# Design review: a minibinder against a Novosphingobium single-stranded DNA-binding protein

The starting design was a 91-residue minibinder with three helices, and it had no reliably predicted position on its target, the single-stranded DNA-binding protein from Novosphingobium. All structures and binding effects here were computed, not measured, and may be mistaken.

Target sequence: MNKVFLSGRITSDITRFGTDTKGGVSFSLVTSRPVIKDGQVVKGEDGYPETYDQFHTIKAFNGLAKSIANHKKKGDKLLVTGEIRYTKNEKDGRTFYNTDIVADEIEFL

Starting design: DLLEELRRLIDQAMDLLFEFEEGPSEELIQQLNQVFAQIAQIMDQLYAEIEANEDEPDGEEAEEEAEEIFWQFFSLYFQFQRAEYEYEQSQ

Backbone model:
């Protein structure tokens, strides 16, 4: 079983390719945890909790991609269900490693 | 052809991204944004051609190639976004 559940905020413009029926979208989603120090939540300058942020690359295809692109934008909340996928790109002996989330379901929050 | 142009632009993006990782700058951010914008535009054209020719004998092969380029592009694009975020935090 390869299943991932992420609830977070869209942190990038949603890049869309293709047509309504063949194509995809990609965007960055942040999930956040409060920073805890000495058993207490650390607060930032604005009085809100500081967070550990983790950024996830989300990819979606076809009808799901259309739904996201038409209804969501940077800053919006989203629940993503999908699977984790590892990729790499190589050039001239150097390698880029990436971890991607391929969405199979979304829930607008 | 669109696939050849995409591969060329992806190669260019990789070179710029390696350079950005070695020495981040606002100039490299602008260049990377421009290259990724060109890739995005050509990807739109490619998917439109795939849909128009889906009944062609080589349509499935063209879709598979586009999917591979799509994976490669987004891997590089989000590598750039993470690096840009870190650079902006250091400013």
């Amino acid at each position: 079983m390869n299943k991932v559940f992420l609830s977070g905020r869209i942190t990038s413009d949603i890049t869309r390719f293709g047509t309504d029926t063949k194509g995809g979208v990609s965007f960055s989603l942040v999930t956040s945890r409060p920073v805890i120090k000495d058993g207490q939540v650390v607060k930032g300058e604005d009085g809100y909790p500081e967070t550990y942020d983790q950024f996830h690359t989300i990819k979606a295809f076809n009808g799901l991609a259309k739904s996201i692109a038409n209804h969501k934008k940077k800053g919006d909340k989203l629940l993503v269900t999908g699977e984790i996928r590892y990729t790499k790109n190589e050039k001239d002996g150097r390698t880029f490693y990436n971890t991607d989330i391929v969405a199979d379901e979304i829930e607008f929050l | 052809d669109l696939l050849e142009e995409l591969r060329r632009l992806i190669d260019q993006a990789m070179d710029l991204l390696f350079e950005f990782e070695e020495g981040p700058s606002e100039e490299l951010i602008q260049q990377l944004n421009q290259v990724f914008a060109q890739i995005a535009q050509i990807m739109d054209q490619l998917y439109a051609e795939i849909e128009a020719n889906e009944d062609e004998p080589d349509g499935e092969e063209a879709e598979e190639e586009a999917e591979e380029i799509f994976w490669q592009f987004f891997s590089l694009y989000f590598q750039f976004q993470r690096a840009e975020y870190e650079y902006e935090q250091s400013q």

Each candidate was built from and compared with the best design so far, called the reference. Swaps always refer to binder residues.

## 1. Ala40→Phe and Leu76→Arg

Ala40→Phe in helix 2 and Leu76→Arg in helix 3 left predicted affinity about the same. One added an aromatic ring and the other put a positive charge at a hydrophobic position, but the binder still had no settled placement.

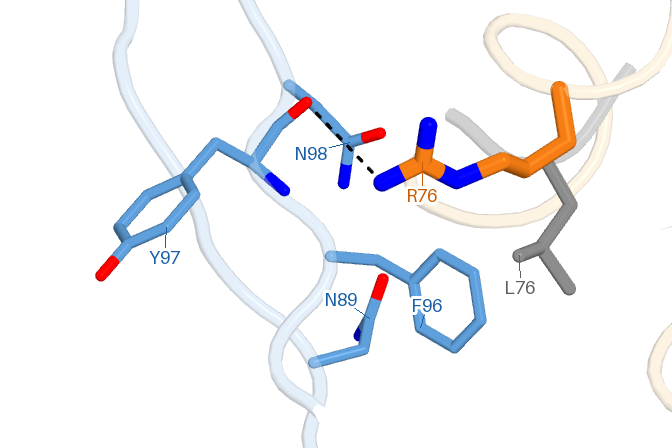
Leu76→Arg near target Asn89, Phe96, Tyr97 and Asn98, with the old side chain in gray, the new one in orange and target residues in blue. Each close-up shows one of several predicted models, with close polar atoms joined by dashes; the text counts only contacts that most of the models share.

## 2. Ala48→Glu and Phe70→Trp

With Ala48→Glu in helix 2 and Phe70→Trp in helix 3, the candidate was predicted to bind much like the reference. An extra carboxylate and a larger aromatic ring produced no dependable interface.

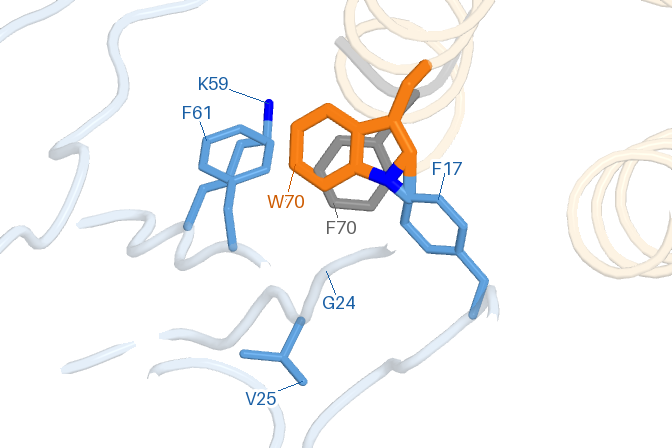
Phe70→Trp beside target Phe17, Gly24, Val25, Lys59 and Phe61.

## 3. Tyr47→Phe and Tyr85→Ala

Pairing Tyr47→Phe in helix 2 with Tyr85→Ala in helix 3 made no real difference to predicted binding. The first removed a hydroxyl and the second a whole phenol group, and the binder's position remained uncertain.

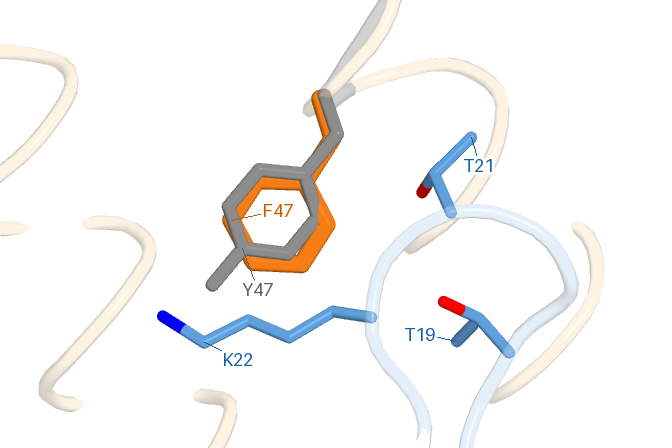
Tyr47→Phe near target Thr19, Thr21 and Lys22, with the old binder laid onto the new pose.

## 4. Tyr47→Phe

When Tyr47→Phe was made alone, predicted affinity held level. This suggested that the alanine in candidate 3 had not been masking a benefit from the less polar ring.

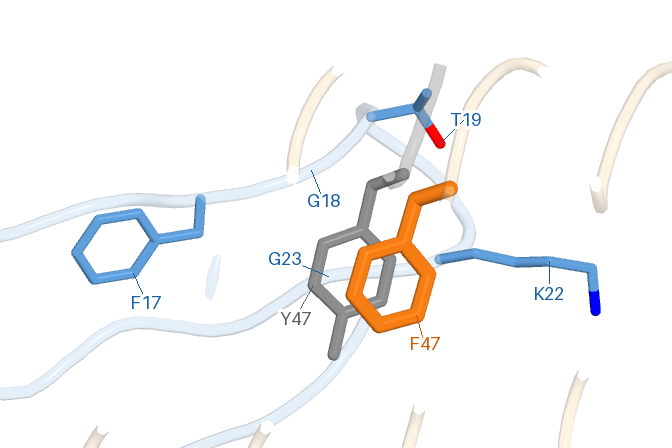
Tyr47→Phe with target Phe17, Gly18, Thr19, Lys22 and Gly23.

## 5. Glu22→Tyr and Trp71→Asn

Glu22→Tyr in helix 1 and Trp71→Asn in helix 3 gave a candidate predicted to bind no better or worse. An acid became aromatic and a bulky indole became a small amide, without yielding a clear binding mode.

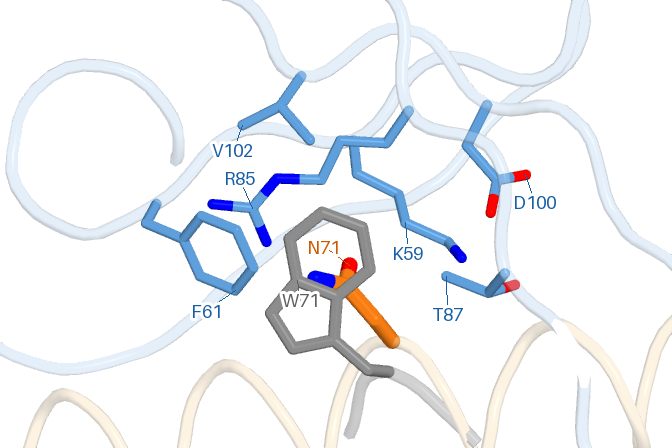
Trp71→Asn among target Lys59, Phe61, Arg85, Asp100 and Val102.

## 6. Ile39→Leu

Ile39→Leu in helix 2 had no appreciable effect on predicted affinity. It moved a branch point while keeping size and hydrophobicity, and the docking stayed unresolved.

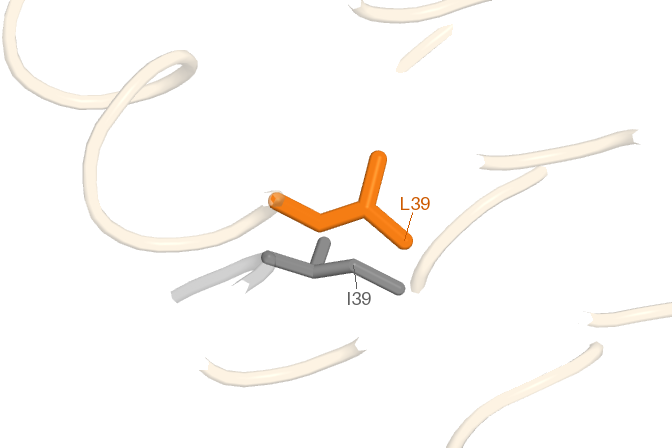
Ile39→Leu, with no target residue near enough to be drawn.

## 7. Asp44→Thr and Phe74→His

After Asp44→Thr in helix 2 and Phe74→His in helix 3, predicted binding stayed where it was. The swaps removed a negative charge and made a ring more polar, but there were no trustworthy contacts to interpret.

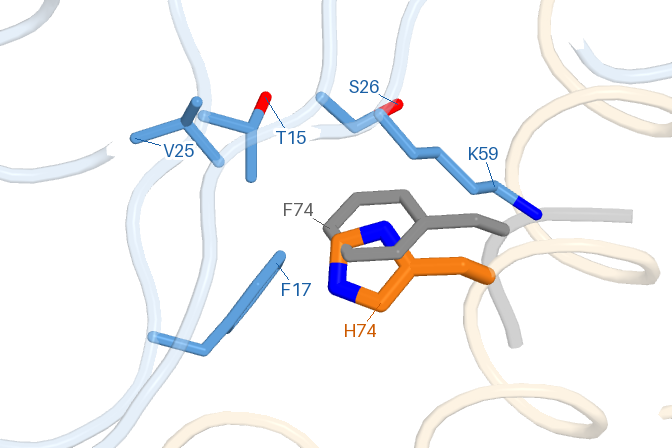
Phe74→His near target Thr15, Phe17, Val25, Ser26 and Lys59.

## 8. Ser75→Ala

The Ser75→Ala candidate was predicted to bind about as well as the reference. Alanine generally suits a helix better than serine, yet this change in helix 3 did not settle the binder onto the target.

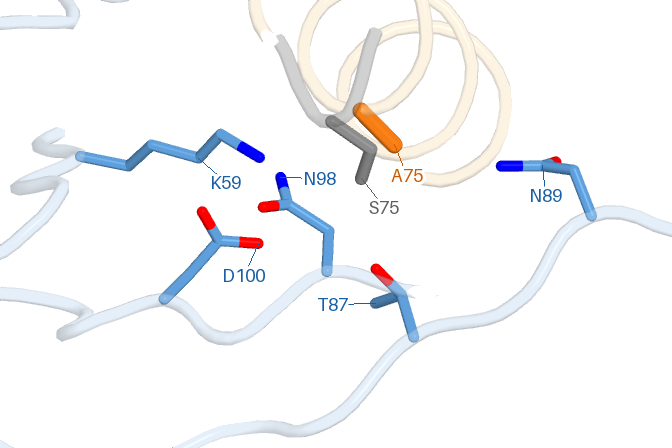
Ser75→Ala with target Lys59, Thr87, Asn89, Asn98 and Asp100.

## 9. Leu17→Phe and Gln72→His

Leu17→Phe in helix 1 and Gln72→His in helix 3 left predicted affinity essentially unchanged. Both put rings in place of more flexible side chains, and the complex remained poorly defined.

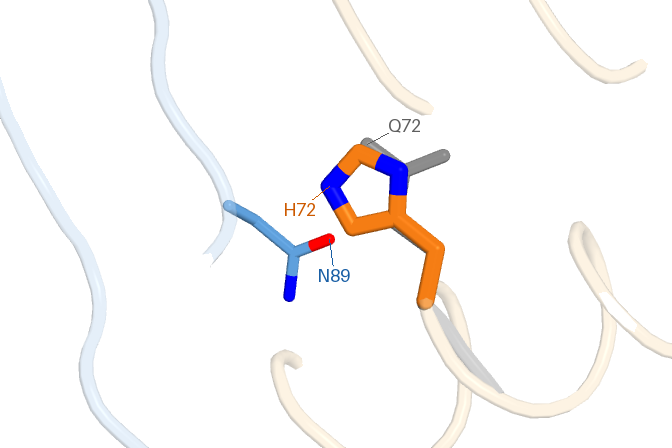
Gln72→His beside target Asn89.

## 10. Glu54→Met

Glu54→Met, in the loop between helices 2 and 3, neither raised nor lowered predicted affinity noticeably. Trading a carboxylate for a nonpolar thioether gave the binder no definite seat.

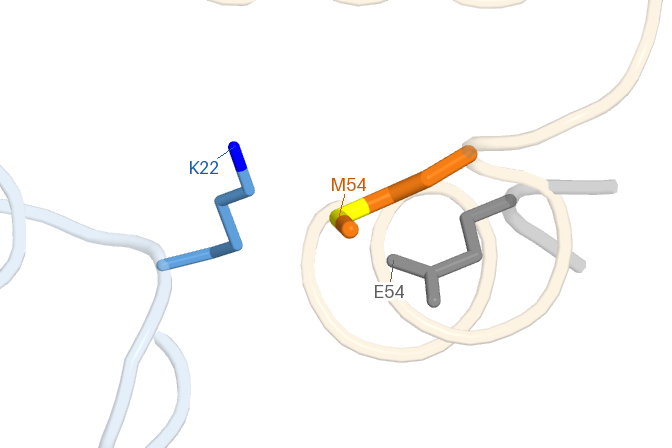
Glu54→Met beside target Lys22.

## 11. Glu54→Asp and Phe74→Met

With Glu54→Asp and Phe74→Met, predicted binding was again comparable to the reference. A shorter acid in the loop and a flexible chain in helix 3 left the placement in doubt. The starting design remained the reference, with none of the swaps so far retained.

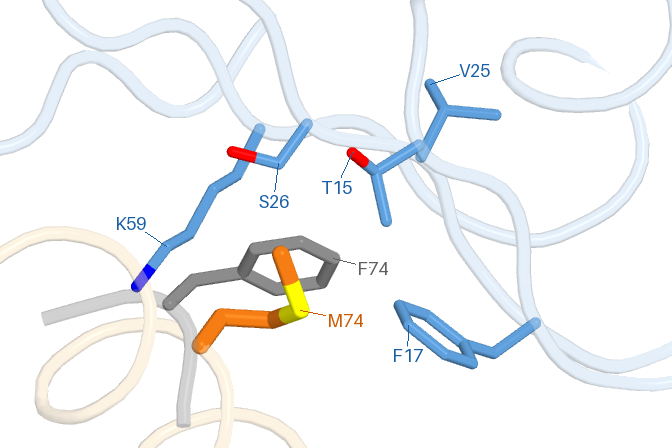
Phe74→Met near target Thr15, Phe17, Val25, Ser26 and Lys59.

## 12. Asp44→Gln and Trp71→Met

Asp44→Gln in helix 2 and Trp71→Met in helix 3 gave a candidate predicted to bind far better, and it became the reference. The binder now had a defined position. Its Gln44 lay against target Phe17 and Gly18 and hydrogen-bonded to the Gly18 backbone. Its Met71 rested on the target's strands at Lys59, Phe61, Asp100 and Val102.

Glutamine reaches farther than aspartate and can donate a hydrogen bond, while methionine may have fitted where a rigid indole could not. The shorter Thr44 and Asn71 had not helped in other pairings, so reach plausibly mattered. Neither swap was tested alone, and the credit belonged to the pair.

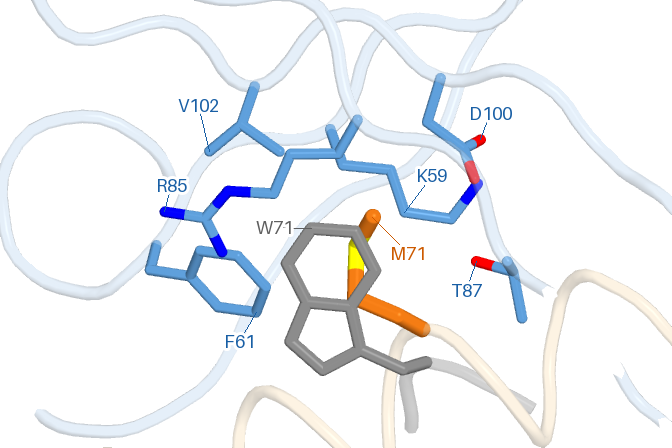
Trp71→Met among target Lys59, Phe61, Arg85, Asp100 and Val102.

## 13. Glu51→Asp and Phe78→Glu

With Glu51→Asp in helix 2 and Phe78→Glu in helix 3, predicted affinity rose, and both were kept. Like the glutamate before it, binder Asp51 touched target Thr19 and Lys22 and hydrogen-bonded to Thr21, but it added a hydrogen bond to Thr19.

Binder Phe78 had only grazed target Ser26, Thr57 and Lys59. Glu78 formed a hydrogen bond with Ser26 and a salt bridge with Lys59. A carboxylate probably suited this polar patch better, despite the nearby negative charge of target Asp100, although the swaps' contributions could not be separated.

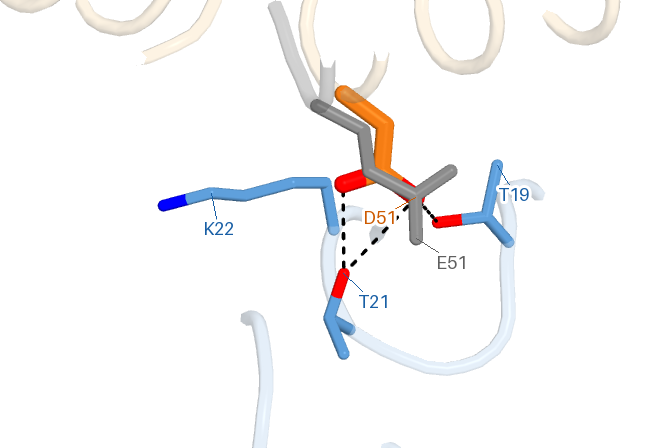
Glu51→Asp with target Thr19, Thr21 and Lys22.

## 14. Phe74→Met

The candidate carrying Phe74→Met alone was predicted to bind better and became the reference. Binder Met74 kept the ring's contacts with target Thr15, Ser26 and Lys59 but no longer reached Phe17, and binder Met71 lost touch with target Arg85.

These losses did not explain the gain, though a flexible chain may have fitted more comfortably. The same swap had brought no benefit in candidate 11, perhaps because there was then no established interface to refine.

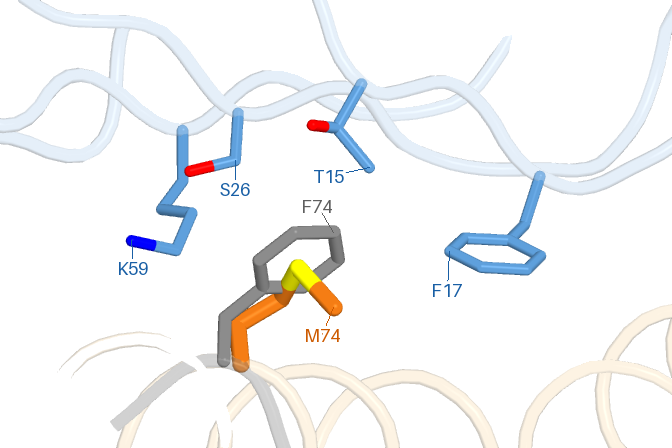
Phe74→Met beside target Thr15, Phe17, Ser26 and Lys59.

## 15. Gln72→Arg

Gln72→Arg in helix 3 raised predicted affinity and was carried forward. The glutamine had already touched and hydrogen-bonded to target Asn89; arginine did both and added a backbone hydrogen bond with that residue. Elsewhere, binder Met71 regained contact with target Arg85, while binder Ser75 lost its hydrogen bond to Asn89. No salt bridge appeared, so the benefit may have come from a better fit around Asn89 more than from the charge.

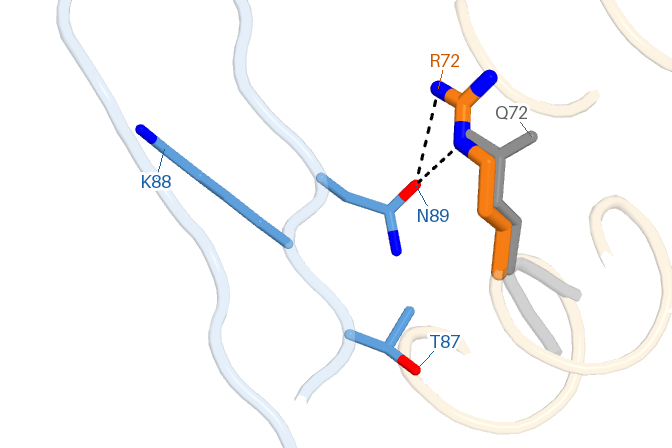
Gln72→Arg with target Thr87, Lys88 and Asn89.

## 16. Met14→Leu

Met14→Leu in helix 1 left predicted affinity about level and was not kept. Leucine preserved methionine's contacts with target Asn89, Glu90 and Lys91 and also reached Phe96. That added hydrophobic contact was apparently too little to matter by itself.

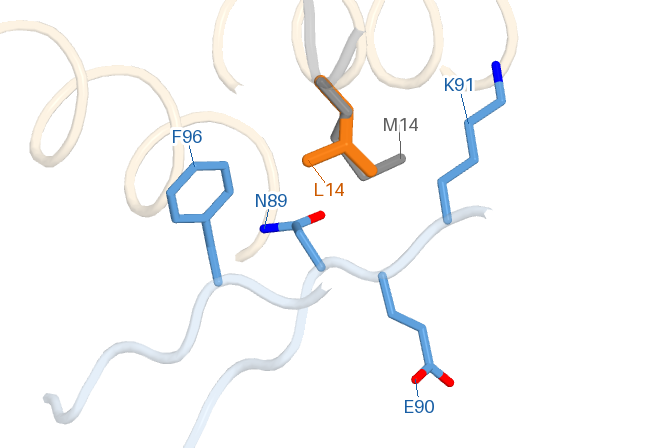
Met14→Leu near target Asn89, Glu90, Lys91 and Phe96.

## 17. Glu19→Gln

With Glu19→Gln in helix 1, the candidate was predicted to bind much as before, and the reference stood. Neither side chain engaged the target consistently, which was probably why removing the charge mattered so little.

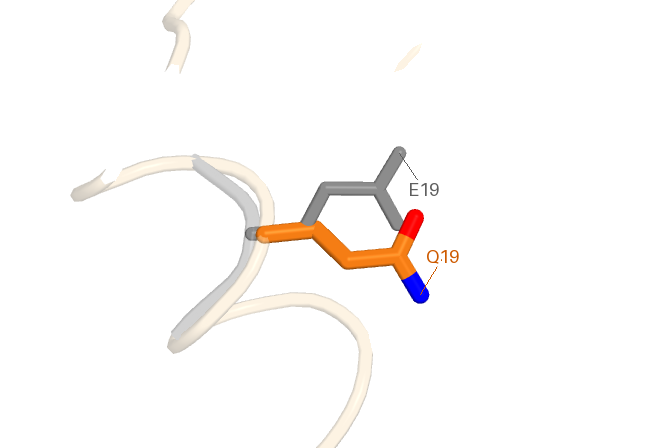
Glu19→Gln, with no target residue close enough to appear.

## 18. Met14→Thr, Glu21→Gln, Tyr47→Phe and Ser75→Ala

Met14→Thr, Glu21→Gln, Tyr47→Phe and Ser75→Ala together raised predicted affinity, and all four entered the reference. In helix 1, Thr14 kept contact with target Asn89 and Lys91 and exchanged Glu90 for Phe96, while Gln21 lay against Phe96 as the glutamate had. In helix 2, Phe47 added target Phe17 to the tyrosine's contacts with Gly18, Lys22 and Gly23. In helix 3, Ala75 stayed against target Asn98 but gave up Thr87, which binder Arg72 now touched.

Salt bridges from binder Asp15 to target Lys91 and from binder Glu54 to target Lys22 disappeared, as did contact between binder Phe70 and target Lys59. Shedding a charge beside Phe96 and a hydroxyl near Phe17 may have outweighed those losses, but no single swap could be credited. Phe47 and Ala75 had been tested alone only before the binder had a defined position.

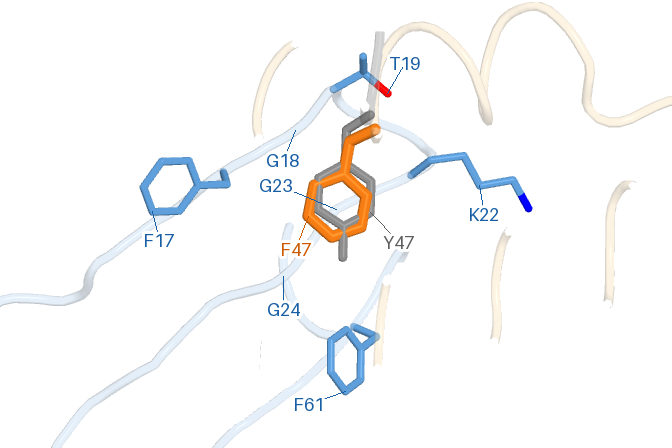
Tyr47→Phe among target Phe17, Gly18, Lys22, Gly23 and Phe61.

## 19. Gln79→Asn

Gln79→Asn in helix 3 made little difference to predicted binding and was not adopted. The shorter amide gave up packing against target Phe96 and formed a hydrogen bond with target Asn98, apparently an even trade.

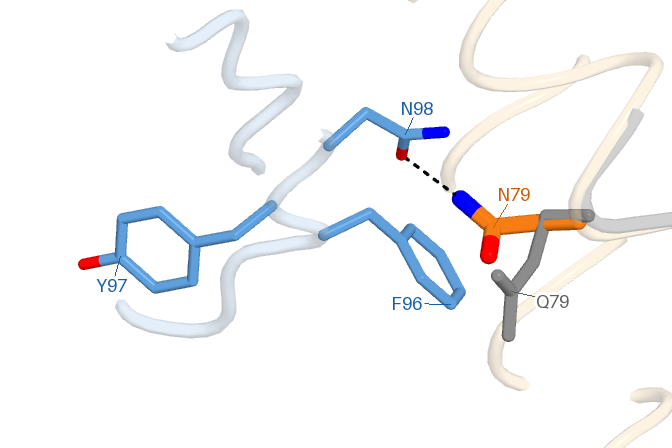
Gln79→Asn near target Phe96, Tyr97 and Asn98.

## The resulting design

Candidate 18 was the best overall and was predicted to bind far better than the start, with a confidently modelled interface. It carried Met14→Thr, Glu21→Gln, Asp44→Gln, Tyr47→Phe, Glu51→Asp, Trp71→Met, Gln72→Arg, Phe74→Met, Ser75→Ala and Phe78→Glu.

Final sequence: DLLEELRRLIDQATDLLFEFQEGPSEELIQQLNQVFAQIAQIMQQLFAEIDANEDEPDGEEAEEEAEEIFMRFMALYEQFQRAEYEYEQSQ

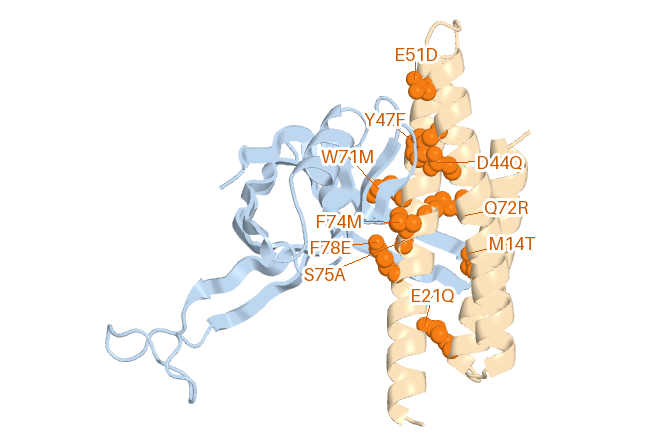
The whole final complex, with the target in pale blue, the binder in pale orange and side chains that differ from the start as orange spheres.

## What this target wants from a binder

The predictions favored largely hydrophobic cover for the target's aromatic residues. Binder Ala40, Met43, Phe47, Phe70 and Phe73 gathered around target Phe17, and binder Phe70 and Met71 lay on target Phe61. Binder Leu17, Phe18 and Leu76 met target Phe96, joined by the binder's uncharged Thr14, Gln21 and Gln79. Against the strands near target Lys59, flexible methionines were preferred at binder positions 71 and 74.

Around this packing, the favored designs placed polar side chains within reach of specific target partners: a long amide at 44 for the Gly18 backbone, a short acid at 51 for Thr19 and Thr21, arginine at 72 for Asn89, and an acid at 78 for Ser26 and Lys59. Binder Glu22 and Glu63 supplied salt bridges to target Arg94 and Lys22, respectively.

No candidate was predicted to bind clearly worse, so what to avoid could only be inferred from what was replaced. The predictions leaned away from bulky aromatics at binder positions 71, 74 and 78, and from a short acid at 44. They gave no reward for neutralizing a charge away from the interface, and they appeared to favor a well-fitted side chain over one that merely touched more of the target.